Student: A proline on a strand of this bacterial secondary thiamine-phosphate synthase enzyme sits amid several hydrophobic side chains of a 78-residue minibinder.

The target enzyme is: MNAFLKELKFPSTKHTYIKDITGVVNKSIKKVGAKQGFVIINSKHTTLGVIVNEIAEPNLLQDMIEHTLKHIPEDRRSTKVHKNYVHPTVDYKHRCQDNPYCNEIDEDYNAAAHIRALTFSHASVTLPVRNGKLELGKYQQVAIFEHDGRDGKGKNPIRQRTVQIWIYPANDFSVLS

The starting binder is: SNMTYAEVVDFVYAMPFSKEGLPEDAARAAALVPESAVDQVFGGFSDDELEQMTEDFPVTDPVAKLAAVMLAFREARR

The predicted pose of the binder on its target:
Amino acid sequence: MNAFLKELKFPSTKHTYIKDITGVVNKSIKKVGAKQGFVIINSKHTTLGVIVNEIAEPNLLQDMIEHTLKHIPEDRRSTKVHKNYVHPTVDYKHRCQDNPYCNEIDEDYNAAAHIRALTFSHASVTLPVRNGKLELGKYQQVAIFEHDGRDGKGKNPIRQRTVQIWIYPANDFSVLS
Amino acid sequence: SNMTYAEVVDFVYAMPFSKEGLPEDAARAAALVPESAVDQVFGGFSDDELEQMTEDFPVTDPVAKLAAVMLAFREARR
Repeated sequence: MNAFLKELKFPSTKHTYIKDITGVVNKSIKKVGAKQGFVIINSKHTTLGVIVNEIAEPNLLQDMIEHTLKHIPEDRRSTKVHKNYVHPTVDYKHRCQDNPYCNEIDEDYNAAAHIRALTFSHASVTLPVRNGKLELGKYQQVAIFEHDGRDGKGKNPIRQRTVQIWIYPANDFSVLS
Repeated sequence: SNMTYAEVVDFVYAMPFSKEGLPEDAARAAALVPESAVDQVFGGFSDDELEQMTEDFPVTDPVAKLAAVMLAFREARR
């Protein structure tokens, strides 16, 4: 039995967003001919999560994003805290500038993004494959959740992201009665 | 004429692209946005990686659109 790997490589486009990837996962499953089995969707980044939720409802997406920003607000020193920033701030202990292993050029105070990713998303998810596609409920999609994107203002480098789709086909399949 | 990357992202998000007309749509967008703003983000990817982004993401996604725009800038220089 062979396993297959598809990597999604892309730059971030916003500070915080949720992007539906159900389509590319299902396309990858079909491309390798997997009828049954499972997939692992794995983020390679501490501040980019994976979720399964109702991604097709735009008001709910906005509520989810706003909730995470409200409850895990930015560091007072973060470049994301500008005159239009409306949430409280927190003085986190994370300081890239004090860490000799950190590349200090343009690194933001991003403890909040790490904590939001940890709290409100998963590093990876495992989903079954049935009848050539993800075995999702009617209102479920799989998505990536960016917690620390960059928008190109100033000297902050744009985030370049890798998300892995591992596909494990099953040779035999039976439904237990 | 000096749109930032963030302004370019918003511009192409609002601009309709179709799968069938992707090269023509990308060329049209390339005429309207500064290459430097796109290049600073997408210029480090190979042609194969950019093409893969256009296949992996829906044509409505700014990643697919801007990957196609970067390819259009490169094609214009050939």

How do they meet?

Tutor: That proline, target Pro11, touches binder Val41, Phe42, Phe45 and Met53. Nearby, binder Phe57 rests against target Phe10 and Lys19, while binder Asp56 and Asp61 pair with target Lys6 and Lys19, respectively. All structures and outcomes here come from computation, with nothing measured in an experiment.

Student: What does the first step, F42S+F57L, do?

Tutor: It is predicted to diminish binding greatly. Binder Phe42 covers target Pro11 and binder Phe57 meets target Phe10 and Lys19, but with both rings gone the binder cannot be placed reliably. Lost hydrophobic surface is a plausible cause, though neither change can be blamed alone.

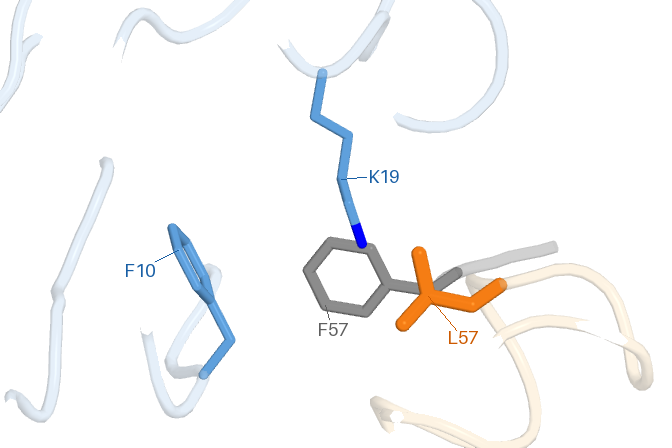
F57L is shown with the old side chain in gray, the new one in orange, and target Phe10 and Lys19 in blue. Throughout, dashed lines are the polar contacts of just the one model drawn; a bond that most other predictions lack is treated as absent in the text.

Student: What about F42L+D56T?

Tutor: This pair is predicted to be strongly deleterious. Binder Leu42 still reaches target Pro11. In helix 4, binder Thr56 keeps target Val24 but loses Leu8 and the salt bridge to Lys6. I suspect the missing charge, although the changes are not separated. The start remains the parent sequence, on which the next step builds.

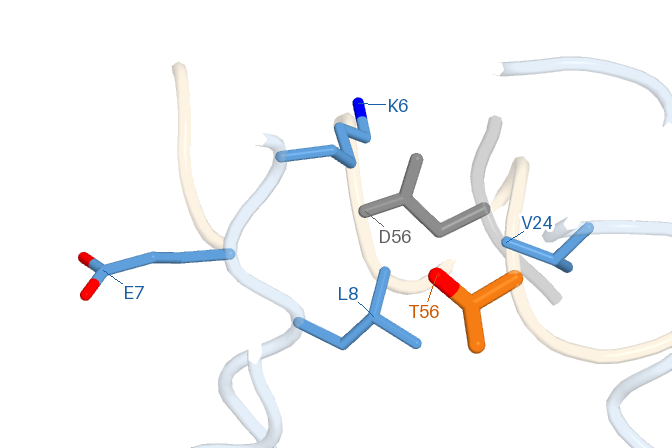
D56T is shown with target Lys6, Glu7, Leu8 and Val24.

Student: And F45Y?

Tutor: It is predicted to boost binding, and joins the parent sequence. The ring in this binder loop keeps its contacts with target Pro11 and Gln160, and tyrosine adds a hydrogen bond to Gln160. The hydroxyl apparently supplies a polar partner without sacrificing the aromatic fit.

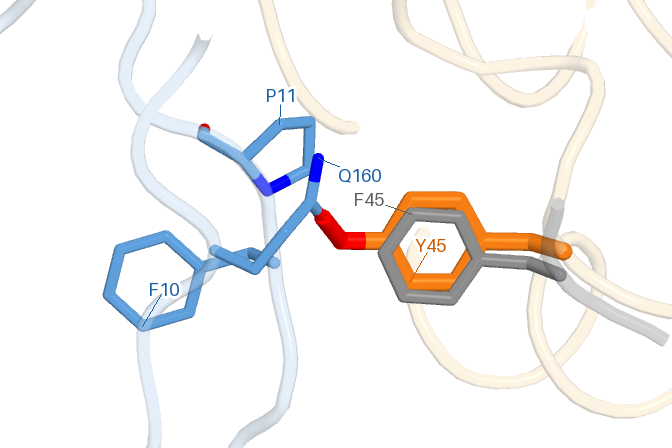
F45Y is shown beside target Phe10, Pro11 and Gln160.

Student: How does T4Y fare?

Tutor: The prediction is neutral, so threonine stays. Binder Thr4, in a loop, touches target Lys153, whereas tyrosine finds no lasting partner. That contact may matter little, or gains elsewhere, such as a salt bridge from binder Glu49 to target Lys9, may offset its loss.

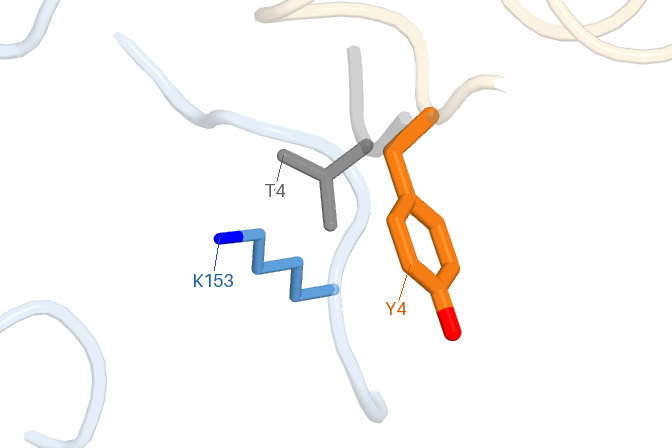
T4Y is shown with target Lys153.

Student: What happens with V63W?

Tutor: This change is predicted to be beneficial and is carried forward. In helix 5, binder Val63 only grazes the target, while tryptophan lies against target Phe10, Tyr17 and Lys19. Its broad ring probably buries more surface, although some contacts disappear, including binder Met53 with target Pro11 and binder Phe57 with target Lys19.

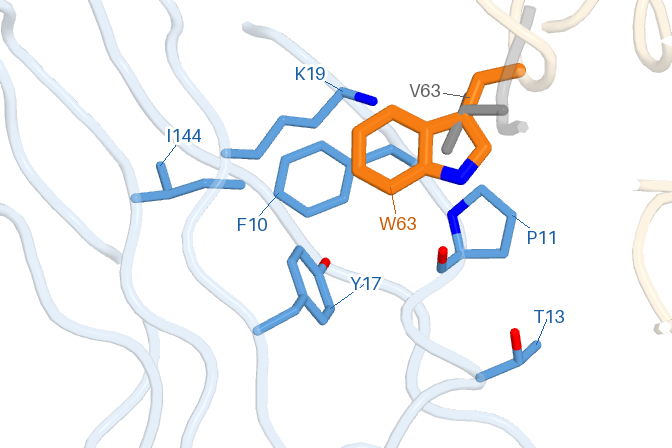
V63W is shown among target residues including Phe10, Tyr17 and Lys19.

Student: And V41G?

Tutor: Predicted binding is about the same, so the parent sequence keeps Val41. That valine, in helix 3, touches target Pro11, Thr13 and Ile158. Glycine gives those up, but its backbone hydrogen-bonds to target Gln160, and binder Tyr5 gains contacts with target Ser12, Asp151 and Ile158. It looks like an even trade.

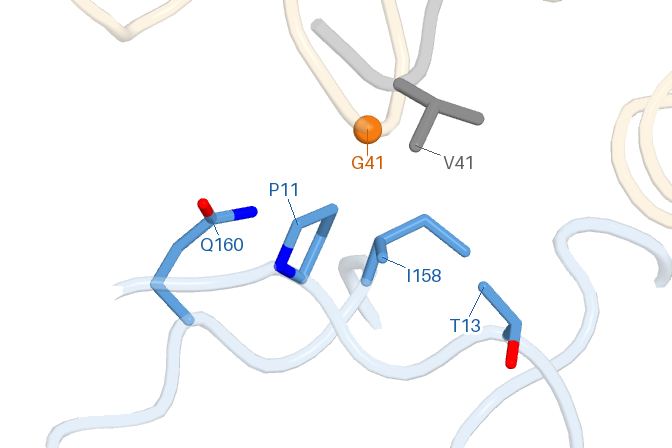
V41G is shown with target Pro11, Thr13, Ile158 and Gln160.

Student: What about V41G+W63V?

Tutor: Together they are predicted to boost binding, so the parent sequence now has Gly41, Tyr45 and Val63. Binder Gly41 again bonds to target Gln160, and binder Tyr5 engages target Ser12 and Ile158. Binder Val63 keeps target Phe10 but lets go of Tyr17 and Lys19, while binder Val9 gains target Thr13.

Tryptophan is thus favored alongside binder Val41, but valine alongside Gly41. The two positions seem to depend on each other, perhaps because the binder settles differently with both residues small.

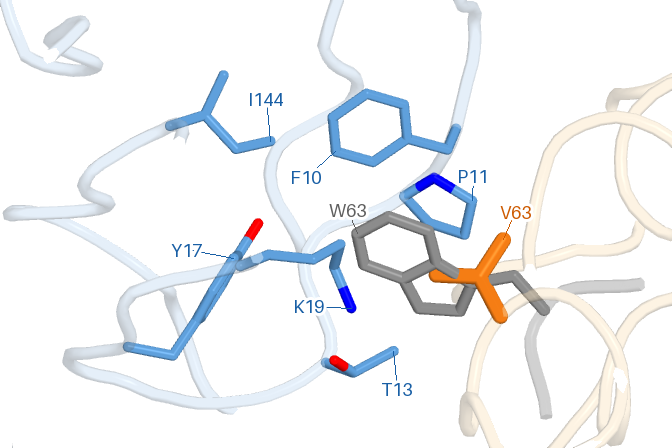
W63V is shown among target residues including Phe10, Thr13, Tyr17 and Lys19.

Student: What does D56I do?

Tutor: It is predicted to diminish binding sharply and is dropped. Like aspartate, binder Ile56 touches target Leu8 and Val24, but it cannot form the salt bridge to Lys6. The backbone hydrogen bond from binder Glu55 to target Lys27 also goes. Hydrophobic contact apparently cannot replace the charge here.

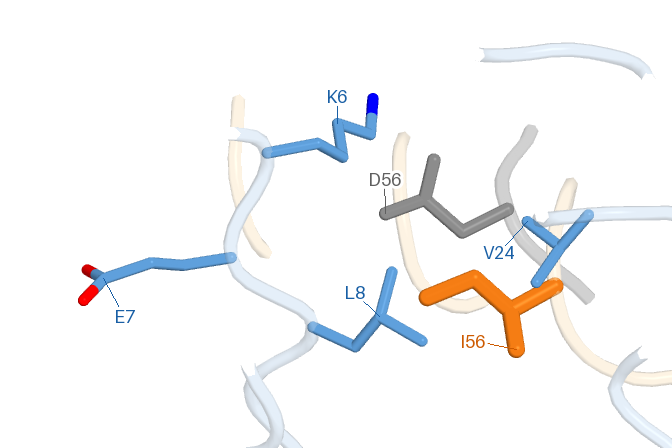
D56I is shown beside target Lys6, Glu7, Leu8 and Val24.

Student: And Q52L+D56R?

Tutor: The pair is predicted to be highly deleterious, leaving the parent sequence unchanged. Binder Gln52 only brushes target Lys6, whereas binder Asp56 pairs with it. Arginine could repel that lysine, but no dependable bound arrangement emerges, and Q52L may contribute too.

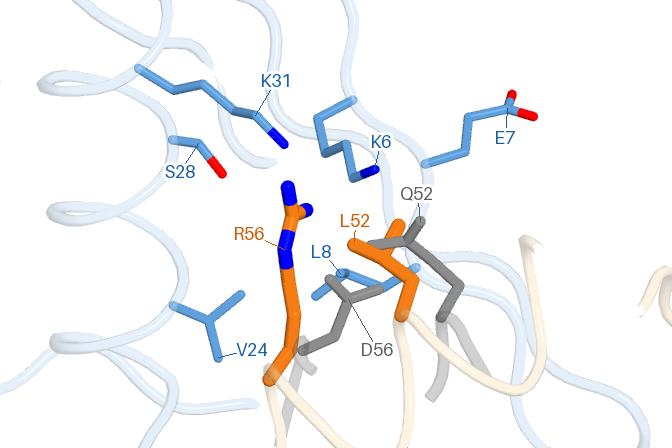
Q52L+D56R is shown with target Lys6, Glu7, Leu8, Val24, Ser28 and Lys31.

Student: How does E49D turn out?

Tutor: It is predicted to be neutral and is not kept. In this parent sequence, binder Glu49 in helix 4 hardly reaches target Lys9, and the shorter aspartate has no stable contact. There is probably little to lose.

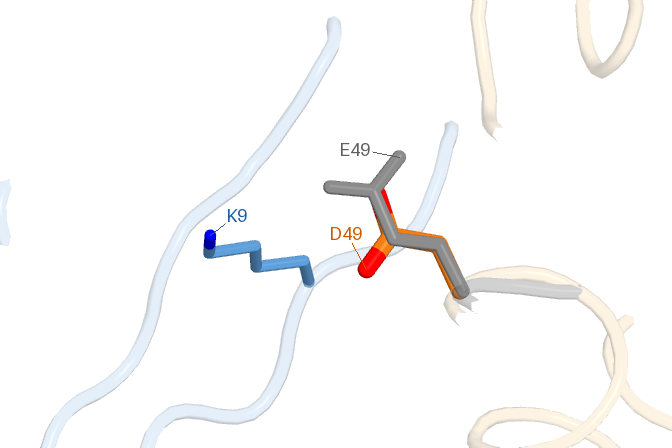
E49D is shown with target Lys9.

Student: What about G41A+V63L?

Tutor: This step is predicted to diminish binding, so neither change stays. Binder Ala41 retains the backbone bond to target Gln160 and adds Pro11 and Ile158. Binder Leu63 reaches target Pro11 and Lys19 as well as Phe10. However, binder Asp61 and Pro62 lose close contact with target Lys19 and Thr13, respectively. The extra bulk may displace neighbors, but I cannot tell which change is responsible.

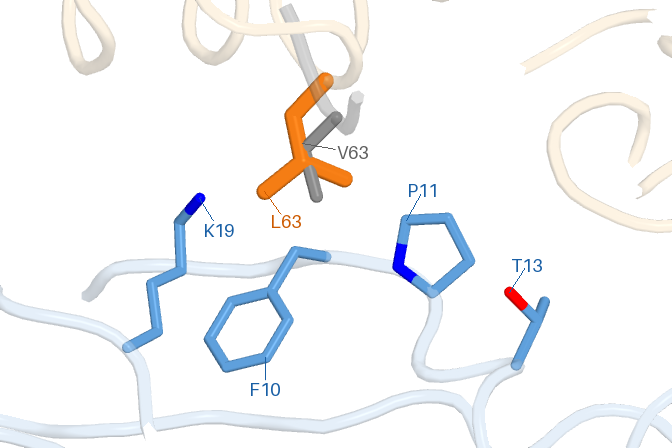
V63L is shown beside target Phe10, Pro11, Thr13 and Lys19.

Student: And Y5S?

Tutor: A deleterious effect is predicted, and tyrosine stays. In helix 1, binder Tyr5 hydrogen-bonds to the backbone of target Ser12 and leans on Thr13 and Ile158. Serine keeps only target Thr13 of these, while gaining a backbone-to-backbone bond with Asp151. It seems too short to span the same patch.

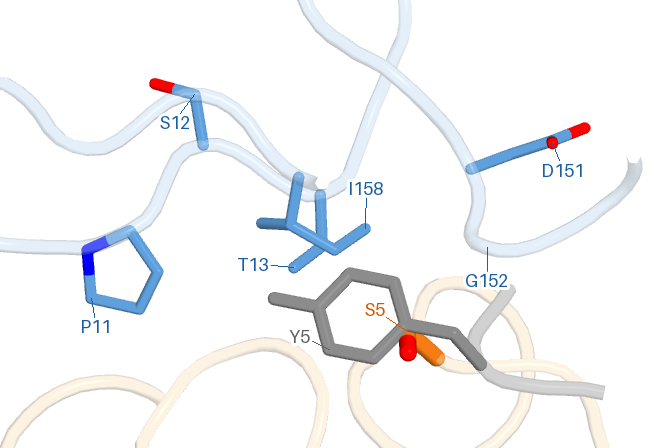
Y5S is shown among target residues including Ser12, Thr13, Asp151 and Ile158.

Student: What happens with F57Y?

Tutor: It is predicted to diminish binding greatly and is set aside. Binder Phe57 lies against target Phe10 and Lys19, while tyrosine exchanges both for a hydrogen bond to the backbone of target Lys9. Satisfying the hydroxyl may pull the ring out of place. Compare binder position 45, where the same substitution adds a bond and preserves the ring's contacts.

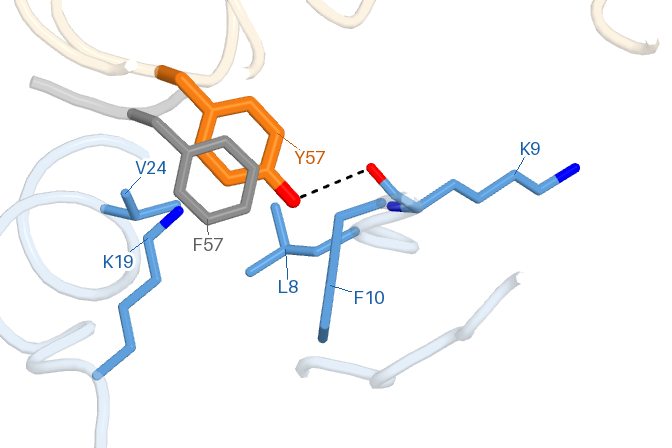
F57Y is shown with target Leu8, Lys9, Phe10, Lys19 and Val24.

Student: How about V63I?

Tutor: This one is predicted to be neutral, so valine remains. Binder Ile63 keeps target Phe10 and also reaches Lys19. The similar branched side chain appears to fit, with no clear return from the extra contact.

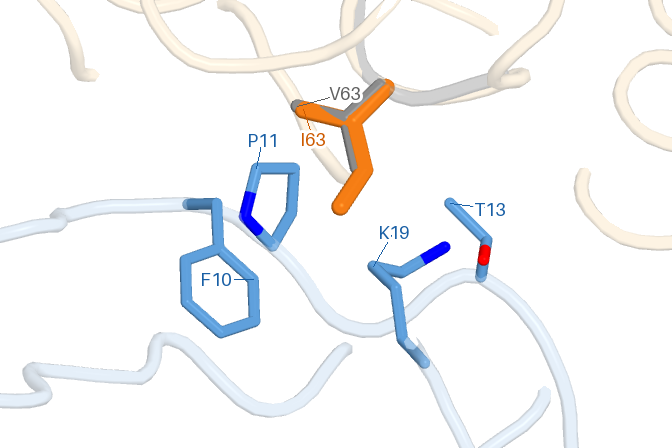
V63I is shown with target Phe10, Pro11, Thr13 and Lys19.

Student: And D61E?

Tutor: It is predicted to be strongly deleterious and is not adopted. Binder Glu61 preserves the salt bridge to target Lys19 but no longer nestles against it, and binder Tyr5 loses its bond to target Ser12. The longer side chain may shift the binder, though the contacts do not fully explain so large an effect.

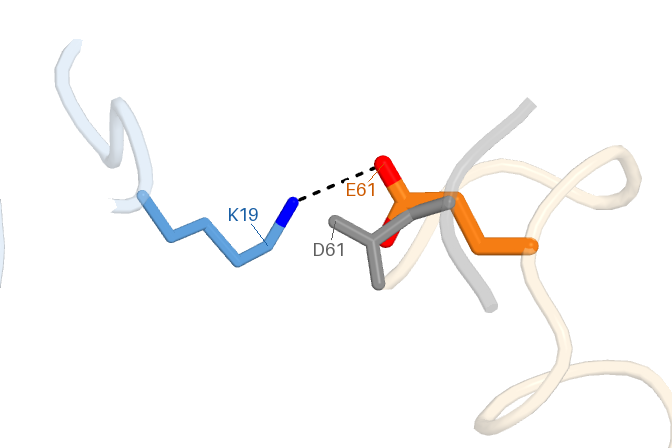
D61E is shown beside target Lys19.

Student: Which variant ranks highest overall?

Tutor: The one from step seven, which differs from the start by V41G+F45Y. It is predicted to bind far better than the start, and its interface is modelled with confidence.

Its sequence is: SNMTYAEVVDFVYAMPFSKEGLPEDAARAAALVPESAVDQGFGGYSDDELEQMTEDFPVTDPVAKLAAVMLAFREARR

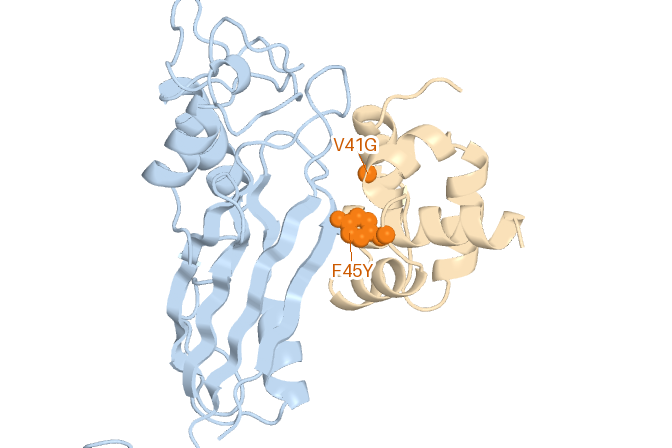
The whole final complex is shown with the target in pale blue, the binder in pale orange, and the changes V41G+F45Y as orange spheres.

Student: What does this target want from a binder?

Tutor: The predictions favor hydrophobic cover over target Phe10 and Pro11, supplied by binder Phe42, Tyr45, Met53, Phe57 and Val63. Tyrosine suits binder positions 5 and 45, where hydrogen bonding accompanies ring contact. Beside that patch, aspartate is favored at binder positions 56 and 61, facing target Lys6 and Lys19. Binder positions 41 and 63 are best chosen together, with glycine alongside valine or isoleucine ranking highest, while positions 4 and 49 tolerate the changes tried.

The predictions argue against removing the binder's charge at 56, lengthening the acid at 61, adding a hydroxyl at 57, shrinking Tyr5 to serine, or giving up the rings at 42 and 57 together.